Student: How does the starting antibody Fv sit on its target, a BON domain protein from Planctomycetia?

Target: MVLGKPVPDKTLLRSVTQKISQRSGGSGSKVVASVNGGVVTLTGVLGQEYQRRPLLSSMSGISGVRRTVDQMTVAPPKKREQ

Starting design: VH: EVQLQQSGPELVQPGASVKISCKTSGYGVTFPYMHWVKQSHGKSLEWIGGIQLGSGKTSYKQSFKDKATLTVDKSSSTAYMELNSLTSEDSAVYYCATTFFDYWGQGTLVTVSA VL: DILLTQSPAILSVSPGERVSFSCRASQSVDDYLHWFQQRINGSPRLLIEYATTLLSGIPSRFSGSGSGTDFTLTINSVESEDIADYYCQQTYDNSVTFGSGTKLEIK

Structure prediction before any mutation:
């Protein structure tokens, strides 16, 4: 097993953004990534709390990630009928 | 601030096993991979192996393949290394370190009594 | 295994002097060579990754050079806080190995 070379932040951002899109398509989630020095910061809103861990785990599979900082919030439950 | 916190020193008898923990103490921070490194008395550093923290997939240096077992508890973000069949040659400081070796735990001293 | 040979085992210099640490690999590791500092009773601390890239927070007096098989860590003006052991590490192909270290002493 070999550690890869550093990945430019723009390239890493593209990979992370693609993974977010794959994981949250069609949901109420609006998650945004930023990358600085290989550190991925996730902000924005998850539609549901159960989506958090699978999304974070998927970041571990992206080459060049040093660590992920989770700053996401969860959307409040929608009020049922009114 | 991110820190890797390792379990405390162990004094054990030959033939026993020991399980060392390594926990990330920064809320909201996850690492993709954790390495384990042995430093014997007299300064040598040896890579033991590593584990993907998301999947639990492991890799080992051949010489440690039958000595060490790496696991992770995803719910607590804690990595573990178990060393089996301890001998005096296993007496050392053991470190965990993150993917790019940019964060290290404080080390865990294992002393195997003669 | 890729062997990393560090020489000399001990460097003894006066404050303010320039010092260089040598690391030689038994085969090419491209630029997958990294440098660590370890002070007495401390954990290893990454100084330079990928031969030449200085980590954030490391003083600019540290620099790295080389590629392939011959690598150098340089401190251009040694300070008393630099008393430590210095290790090279390779992460090229299949495994991770460390050099045997060079101890820096201040006269």

Tutor: All structures and binding effects here are a model's estimates, not measurements. Numbering is sequential along each chain, and residues not called heavy or light are the target's. Heavy Gly28 and Thr30 form backbone hydrogen bonds with Asp70 and Thr68 on a strand. Heavy Asp102 and light Glu49 form salt bridges with Arg66, and light Asp31 with Lys5. This design is our first template.

Student: Take heavy phenylalanine 100 to serine, phenylalanine 101 to tryptophan and tyrosine 103 to leucine. The originals touch Gly64 and Arg66, Leu3, and Arg67, respectively. Does this mutant lose affinity?

Tutor: Yes, predicted affinity falls sharply, and no reliable pose emerges. Removing rings beside the arginines may cost surface contact.

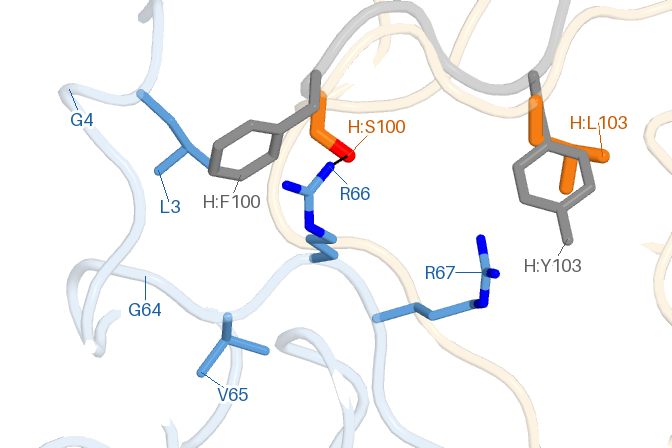
Heavy phenylalanine 100 to serine and tyrosine 103 to leucine near Arg66 and Arg67, with old side chains gray, new ones orange and target residues blue. Throughout, dashed lines are the polar contacts of just the one model drawn; the text goes by what most predictions agree on, which may be fewer bonds.

Student: Do heavy tyrosine 33 to histidine, glutamine 52 to lysine and phenylalanine 100 to tyrosine favour binding? Tyr33 grazes Met1, Gln52 has no lasting contact, and Phe100 meets Gly64 and Arg66.

Tutor: They favour predicted binding, giving a new template. Heavy His33 rests against Met1, while Lys52 stays free. Heavy Tyr100 keeps Arg66 and hydrogen-bonds to Gly4's backbone, and heavy Tyr103 gains a bond to Arg67. The added hydroxyl plausibly helps, though no substitution is isolated.

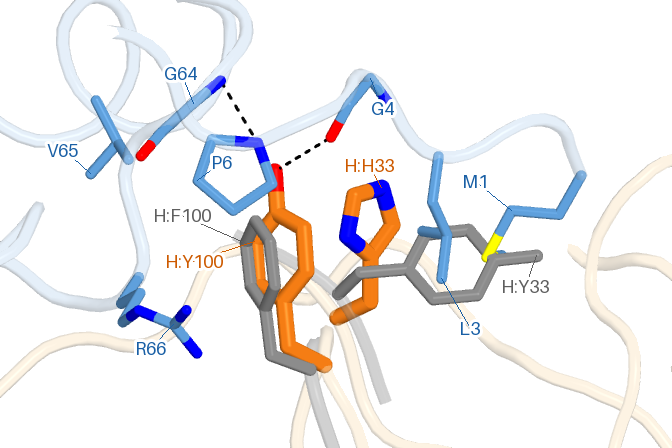
Heavy phenylalanine 100 to tyrosine and tyrosine 33 to histidine near Met1, Gly4 and Arg66.

Student: Do heavy valine 29 to alanine, phenylalanine 31 to histidine and tyrosine 100 to isoleucine match the template? The first two flank Arg67; Tyr100 contacts Gly4 and Arg66.

Tutor: Predicted binding falls far short, with no dependable pose. Less cover for both arginines may explain it.

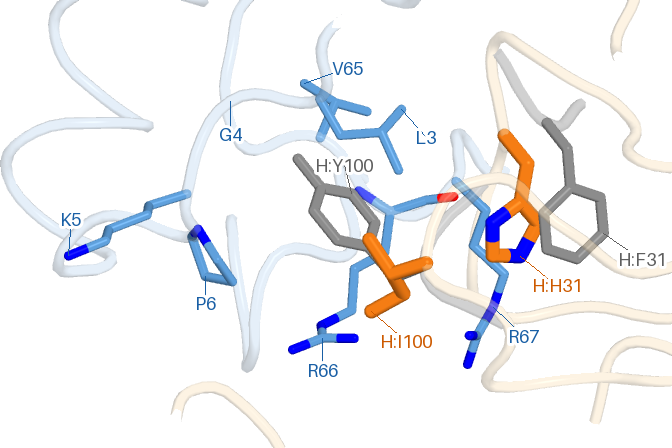
Heavy tyrosine 100 to isoleucine and phenylalanine 31 to histidine near Arg66 and Arg67, overlaid on the template's pose.

Student: Does binding drop with heavy proline 32 to glutamine, heavy tyrosine 100 to glutamate and light tyrosine 50 to serine? The originals touch Ser60 and Val65, Gly4 and Arg66, and Lys5 and Pro6.

Tutor: Yes, steeply in the prediction, leaving the pose uncertain. Glutamate could pair with arginine, but probably cannot replace a ring's broad surface.

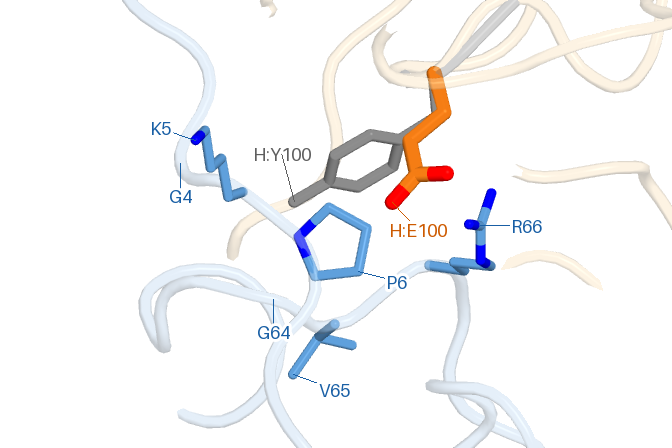
Heavy tyrosine 100 to glutamate near Gly4 and Arg66, overlaid on the template's pose.

Student: Is affinity lost with heavy threonine 30 to asparagine, heavy tyrosine 100 to isoleucine and light tyrosine 50 to histidine? The originals meet Thr68, Gly4 and Arg66, and Lys5 and Pro6.

Tutor: Yes, predicted affinity is lost. Heavy Asn30 and light His50 keep those contacts. Heavy Ile100 touches Leu3 and Arg66 but lacks the Gly4 bond. Heavy Asp102 loses its salt bridge and Tyr103 its hydrogen bond, suggesting an unsettled loop.

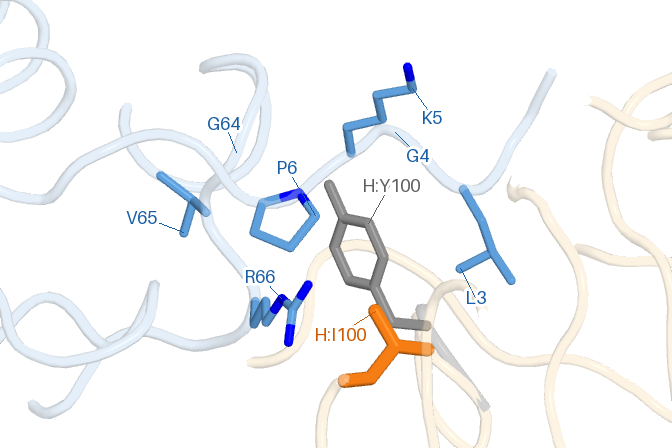
Heavy tyrosine 100 to isoleucine near Leu3, Gly4 and Arg66.

Student: Comment on heavy glycine 28 to tyrosine, heavy tyrosine 103 to glutamine and light tyrosine 50 to threonine. The originals engage Asp70, Arg67, and Lys5 and Pro6.

Tutor: They disfavour predicted binding. Heavy Tyr28 keeps the backbone bond and leans on Asp70, but heavy Gln103 and light Thr50 only skim their partners, and heavy Tyr100 releases Gly4. Lost aromatic surface probably outweighs the contacts gained.

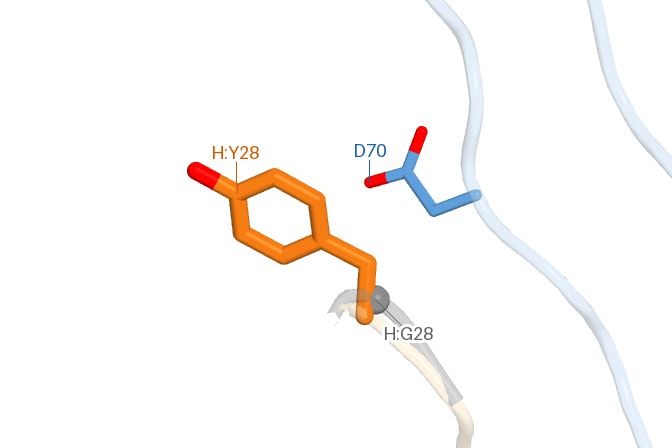
Heavy glycine 28 to tyrosine beside Asp70.

Student: How do heavy phenylalanine 101 to leucine, light aspartate 30 to glutamate and light aspartate 93 to histidine compare? The originals just brush Leu3, Lys5 and Met1.

Tutor: They fall short of the template's predicted binding. None holds a contact, and heavy Tyr103 loses its Arg67 bond. Such marginal contacts hardly explain the result.

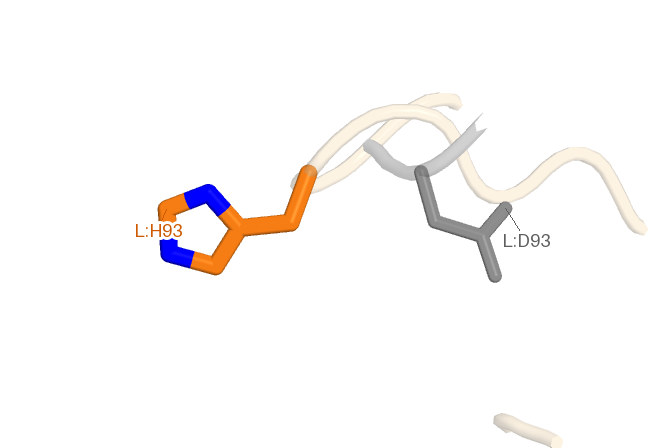
Light aspartate 93 to histidine, with no target residue close enough to draw.

Student: Judge heavy tyrosine 103 to phenylalanine, light aspartate 93 to threonine and light valine 96 to isoleucine: does binding drop? Tyr103 lies against and hydrogen-bonds to Arg67, Asp93 grazes Met1, and Val96 is free.

Tutor: No, predicted binding climbs, and this becomes the template. Heavy Phe103 stays against Arg67, so the hydroxyl seems dispensable. Light Thr93 and Ile96 brush Met1. The source of the gain is unclear.

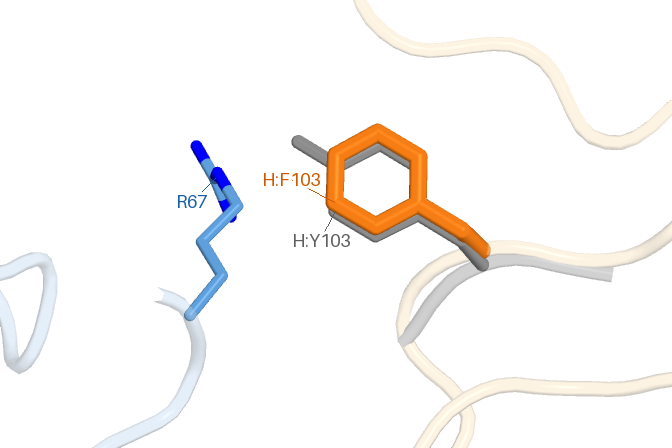
Heavy tyrosine 103 to phenylalanine beside Arg67.

Student: Do heavy proline 32 to glutamine, light aspartate 30 to tryptophan and light aspartate 31 to lysine lose affinity? Pro32 touches Ser60 and Val65, Asp30 is free, and Asp31 pairs with Lys5.

Tutor: Yes, the predicted loss is large, without a trustworthy pose. Lysine may repel Lys5, and losing proline may loosen the heavy loop.

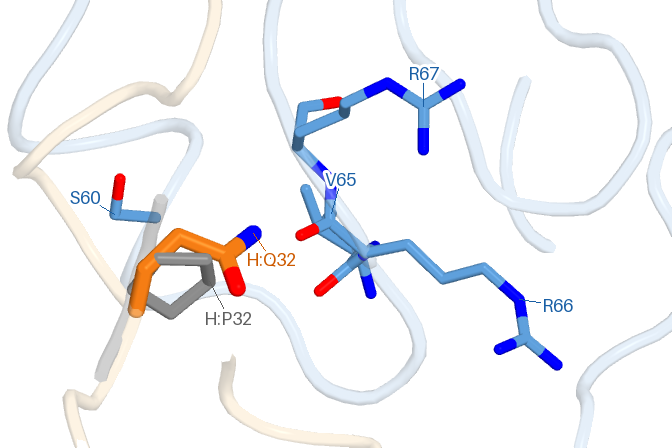
Heavy proline 32 to glutamine near Ser60 and Val65, overlaid on the template's pose.

Student: Do heavy glycine 28 to glutamate, light aspartate 31 to tyrosine and light threonine 91 to tyrosine help? The originals engage Asp70, Lys5 and Leu3.

Tutor: They disfavour modelled binding. Heavy Glu28 keeps the backbone bond but brings negative charge beside Asp70. Light Tyr31 trades the salt bridge for Pro6 contact, while light Tyr91 still meets Leu3. Heavy Tyr100's Gly4 bond disappears. Poorer charge pairing likely contributes.

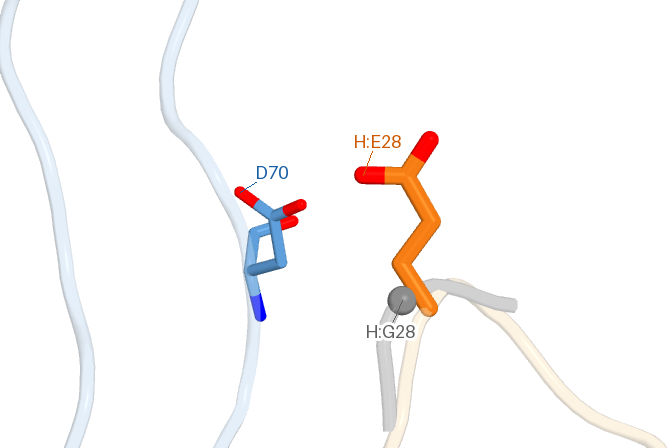
Heavy glycine 28 to glutamate beside Asp70.

Student: Do heavy glycine 28 to alanine, phenylalanine 31 to aspartate and histidine 33 to tryptophan retain the template's binding? The originals meet Asp70, Arg67 and Met1.

Tutor: They fall far short in the prediction, with no settled pose. Arg67 may be better served by a ring than by an opposite charge.

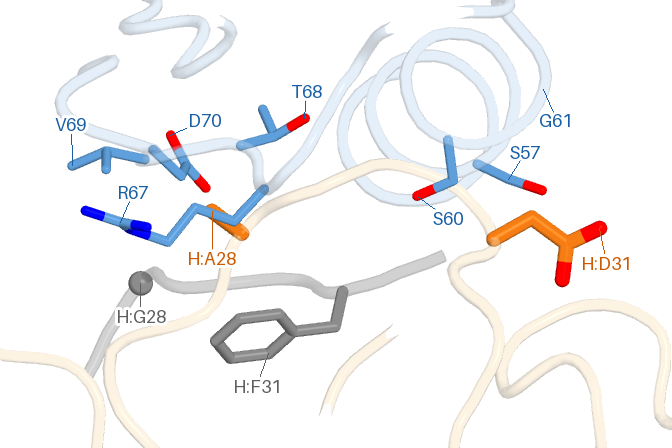
Heavy glycine 28 to alanine and phenylalanine 31 to aspartate near Asp70 and Arg67, overlaid on the template's pose.

Student: Does binding drop with heavy histidine 33 to leucine, heavy tyrosine 100 to alanine and light asparagine 94 to aspartate? His33 touches Met1, Tyr100 holds Gly4 and Arg66, and Asn94 hydrogen-bonds to the Met1 and Val2 backbone.

Tutor: Yes, predicted binding drops. Heavy Leu33 keeps Met1, but heavy Ala100 scarcely reaches Arg66 and light Asp94 loses those bonds. The target's N-terminal stretch is probably less well anchored.

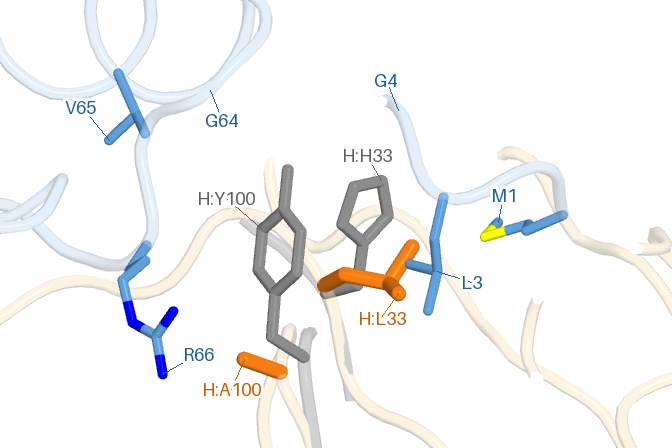
Heavy tyrosine 100 to alanine and histidine 33 to leucine near Met1, Gly4 and Arg66.

Student: Is affinity lost with heavy isoleucine 51 to tryptophan, light tyrosine 92 to tryptophan and light threonine 93 to methionine? Ile51 and Thr93 graze Met1; Tyr92 is free.

Tutor: Yes, predicted affinity plunges. Neither tryptophan holds the target, and light Met93 only brushes Met1 and Val2. The contacts don't explain this; the bulk might distort the antibody's loops.

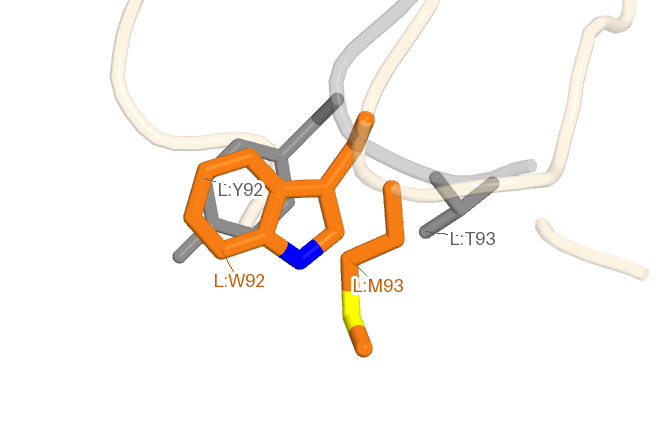
Light threonine 93 to methionine and tyrosine 92 to tryptophan, with no target residue close enough to draw.

Student: Comment on heavy threonine 30 to valine, leucine 53 to threonine and glycine 54 to alanine. Only Thr30 has a steady contact, its backbone bond to Thr68.

Tutor: They favour predicted binding, and the template takes all three. Heavy Val30 keeps the bond, Thr53 stays free, and Ala54 reaches Ser57 on the target's helix. That small added contact may contribute.

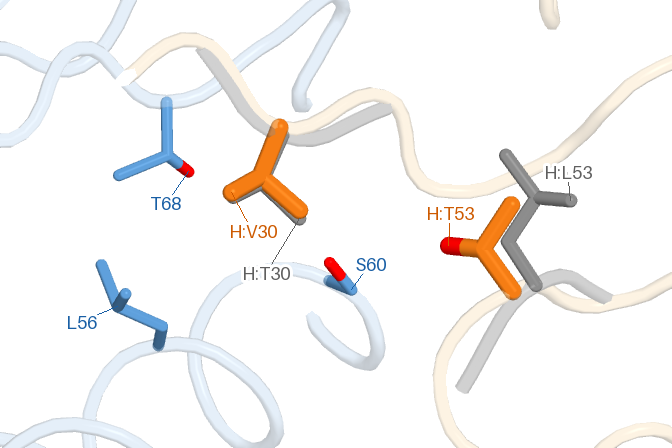
Heavy threonine 30 to valine and leucine 53 to threonine near Leu56, Ser60 and Thr68.

Student: How do heavy glycine 50 to arginine, serine 59 to valine and aspartate 102 to leucine compare? Gly50 grazes Met1, Ser59 rests against it, and Asp102 pairs with Arg66.

Tutor: Predicted binding falls far below the template's, and the pose is unreliable. Leucine cannot form that salt bridge, and arginine may crowd Met1.

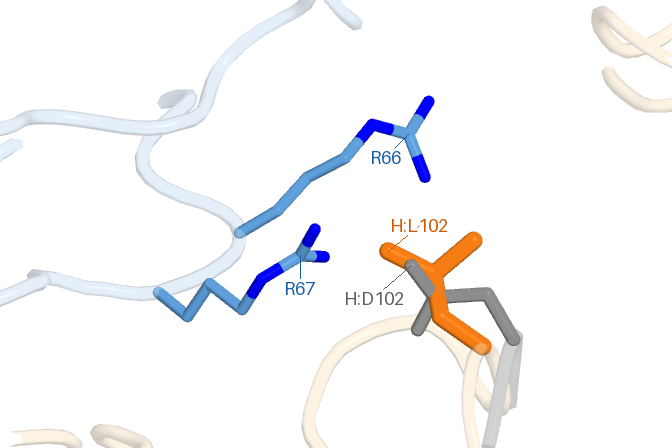
Heavy aspartate 102 to leucine near Arg66 and Arg67, overlaid on the template's pose.

Student: Judge heavy tyrosine 27 to isoleucine, proline 32 to histidine and tyrosine 100 to leucine. Tyr27 grazes Asp70, Pro32 touches Ser60 and Val65, and Tyr100 contacts Leu3, Gly4 and Arg66.

Tutor: Predicted binding drops sharply. Heavy Ile27 brushes Val69, His32 meets Met59 and Ser60 and hydrogen-bonds to Thr68, and Leu100 keeps only Arg66. Heavy Val29 leaves Arg67 and heavy Ser59 leaves Met1, suggesting a shifted fit.

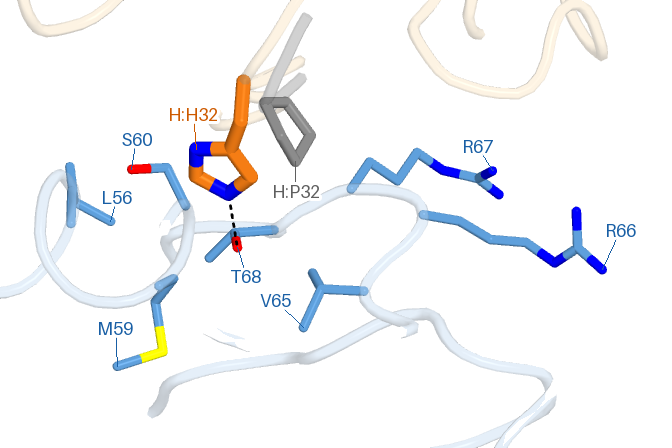
Heavy proline 32 to histidine near Met59, Ser60 and Thr68.

Student: Which design is best overall?

Tutor: The template carrying heavy Val30, His33, Lys52, Thr53, Ala54, Tyr100 and Phe103, with light Thr93 and Ile96. It is predicted to bind far better than the start, with a confidently modelled interface.

Final design: VH: EVQLQQSGPELVQPGASVKISCKTSGYGVVFPHMHWVKQSHGKSLEWIGGIKTASGKTSYKQSFKDKATLTVDKSSSTAYMELNSLTSEDSAVYYCATTYFDFWGQGTLVTVSA VL: DILLTQSPAILSVSPGERVSFSCRASQSVDDYLHWFQQRINGSPRLLIEYATTLLSGIPSRFSGSGSGTDFTLTINSVESEDIADYYCQQTYTNSITFGSGTKLEIK

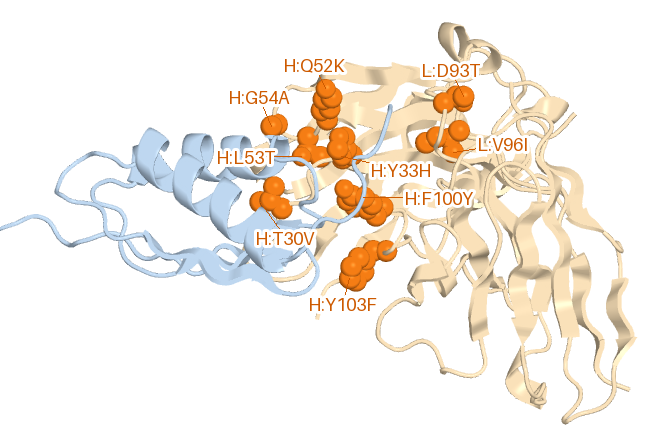
The final complex, with the target pale blue, the binder pale orange and side chains differing from the start as orange spheres.

Student: What does this target want from a binder?

Tutor: The predictions favour backbone pairing with Thr68 and Asp70, with glycine at heavy 28 and proline nearby at 32. They favour rings against the long basic side chains: heavy Phe31 and Phe103 at Arg67, light Tyr32 and Tyr50 at Lys5, and heavy Tyr100 at Arg66, where it also bonds to Gly4. Acids complete the fit, with heavy Asp102 and light Glu49 facing Arg66 and light Asp31 facing Lys5. Heavy His33 and light Asn94 hold Met1.

Since substitutions always come in groups, each preference is an inference. The predictions argue against non-aromatic residues at heavy 100 or 103, removing salt bridges, placing like charges beside Lys5 or Asp70, and adding tryptophans around the rim.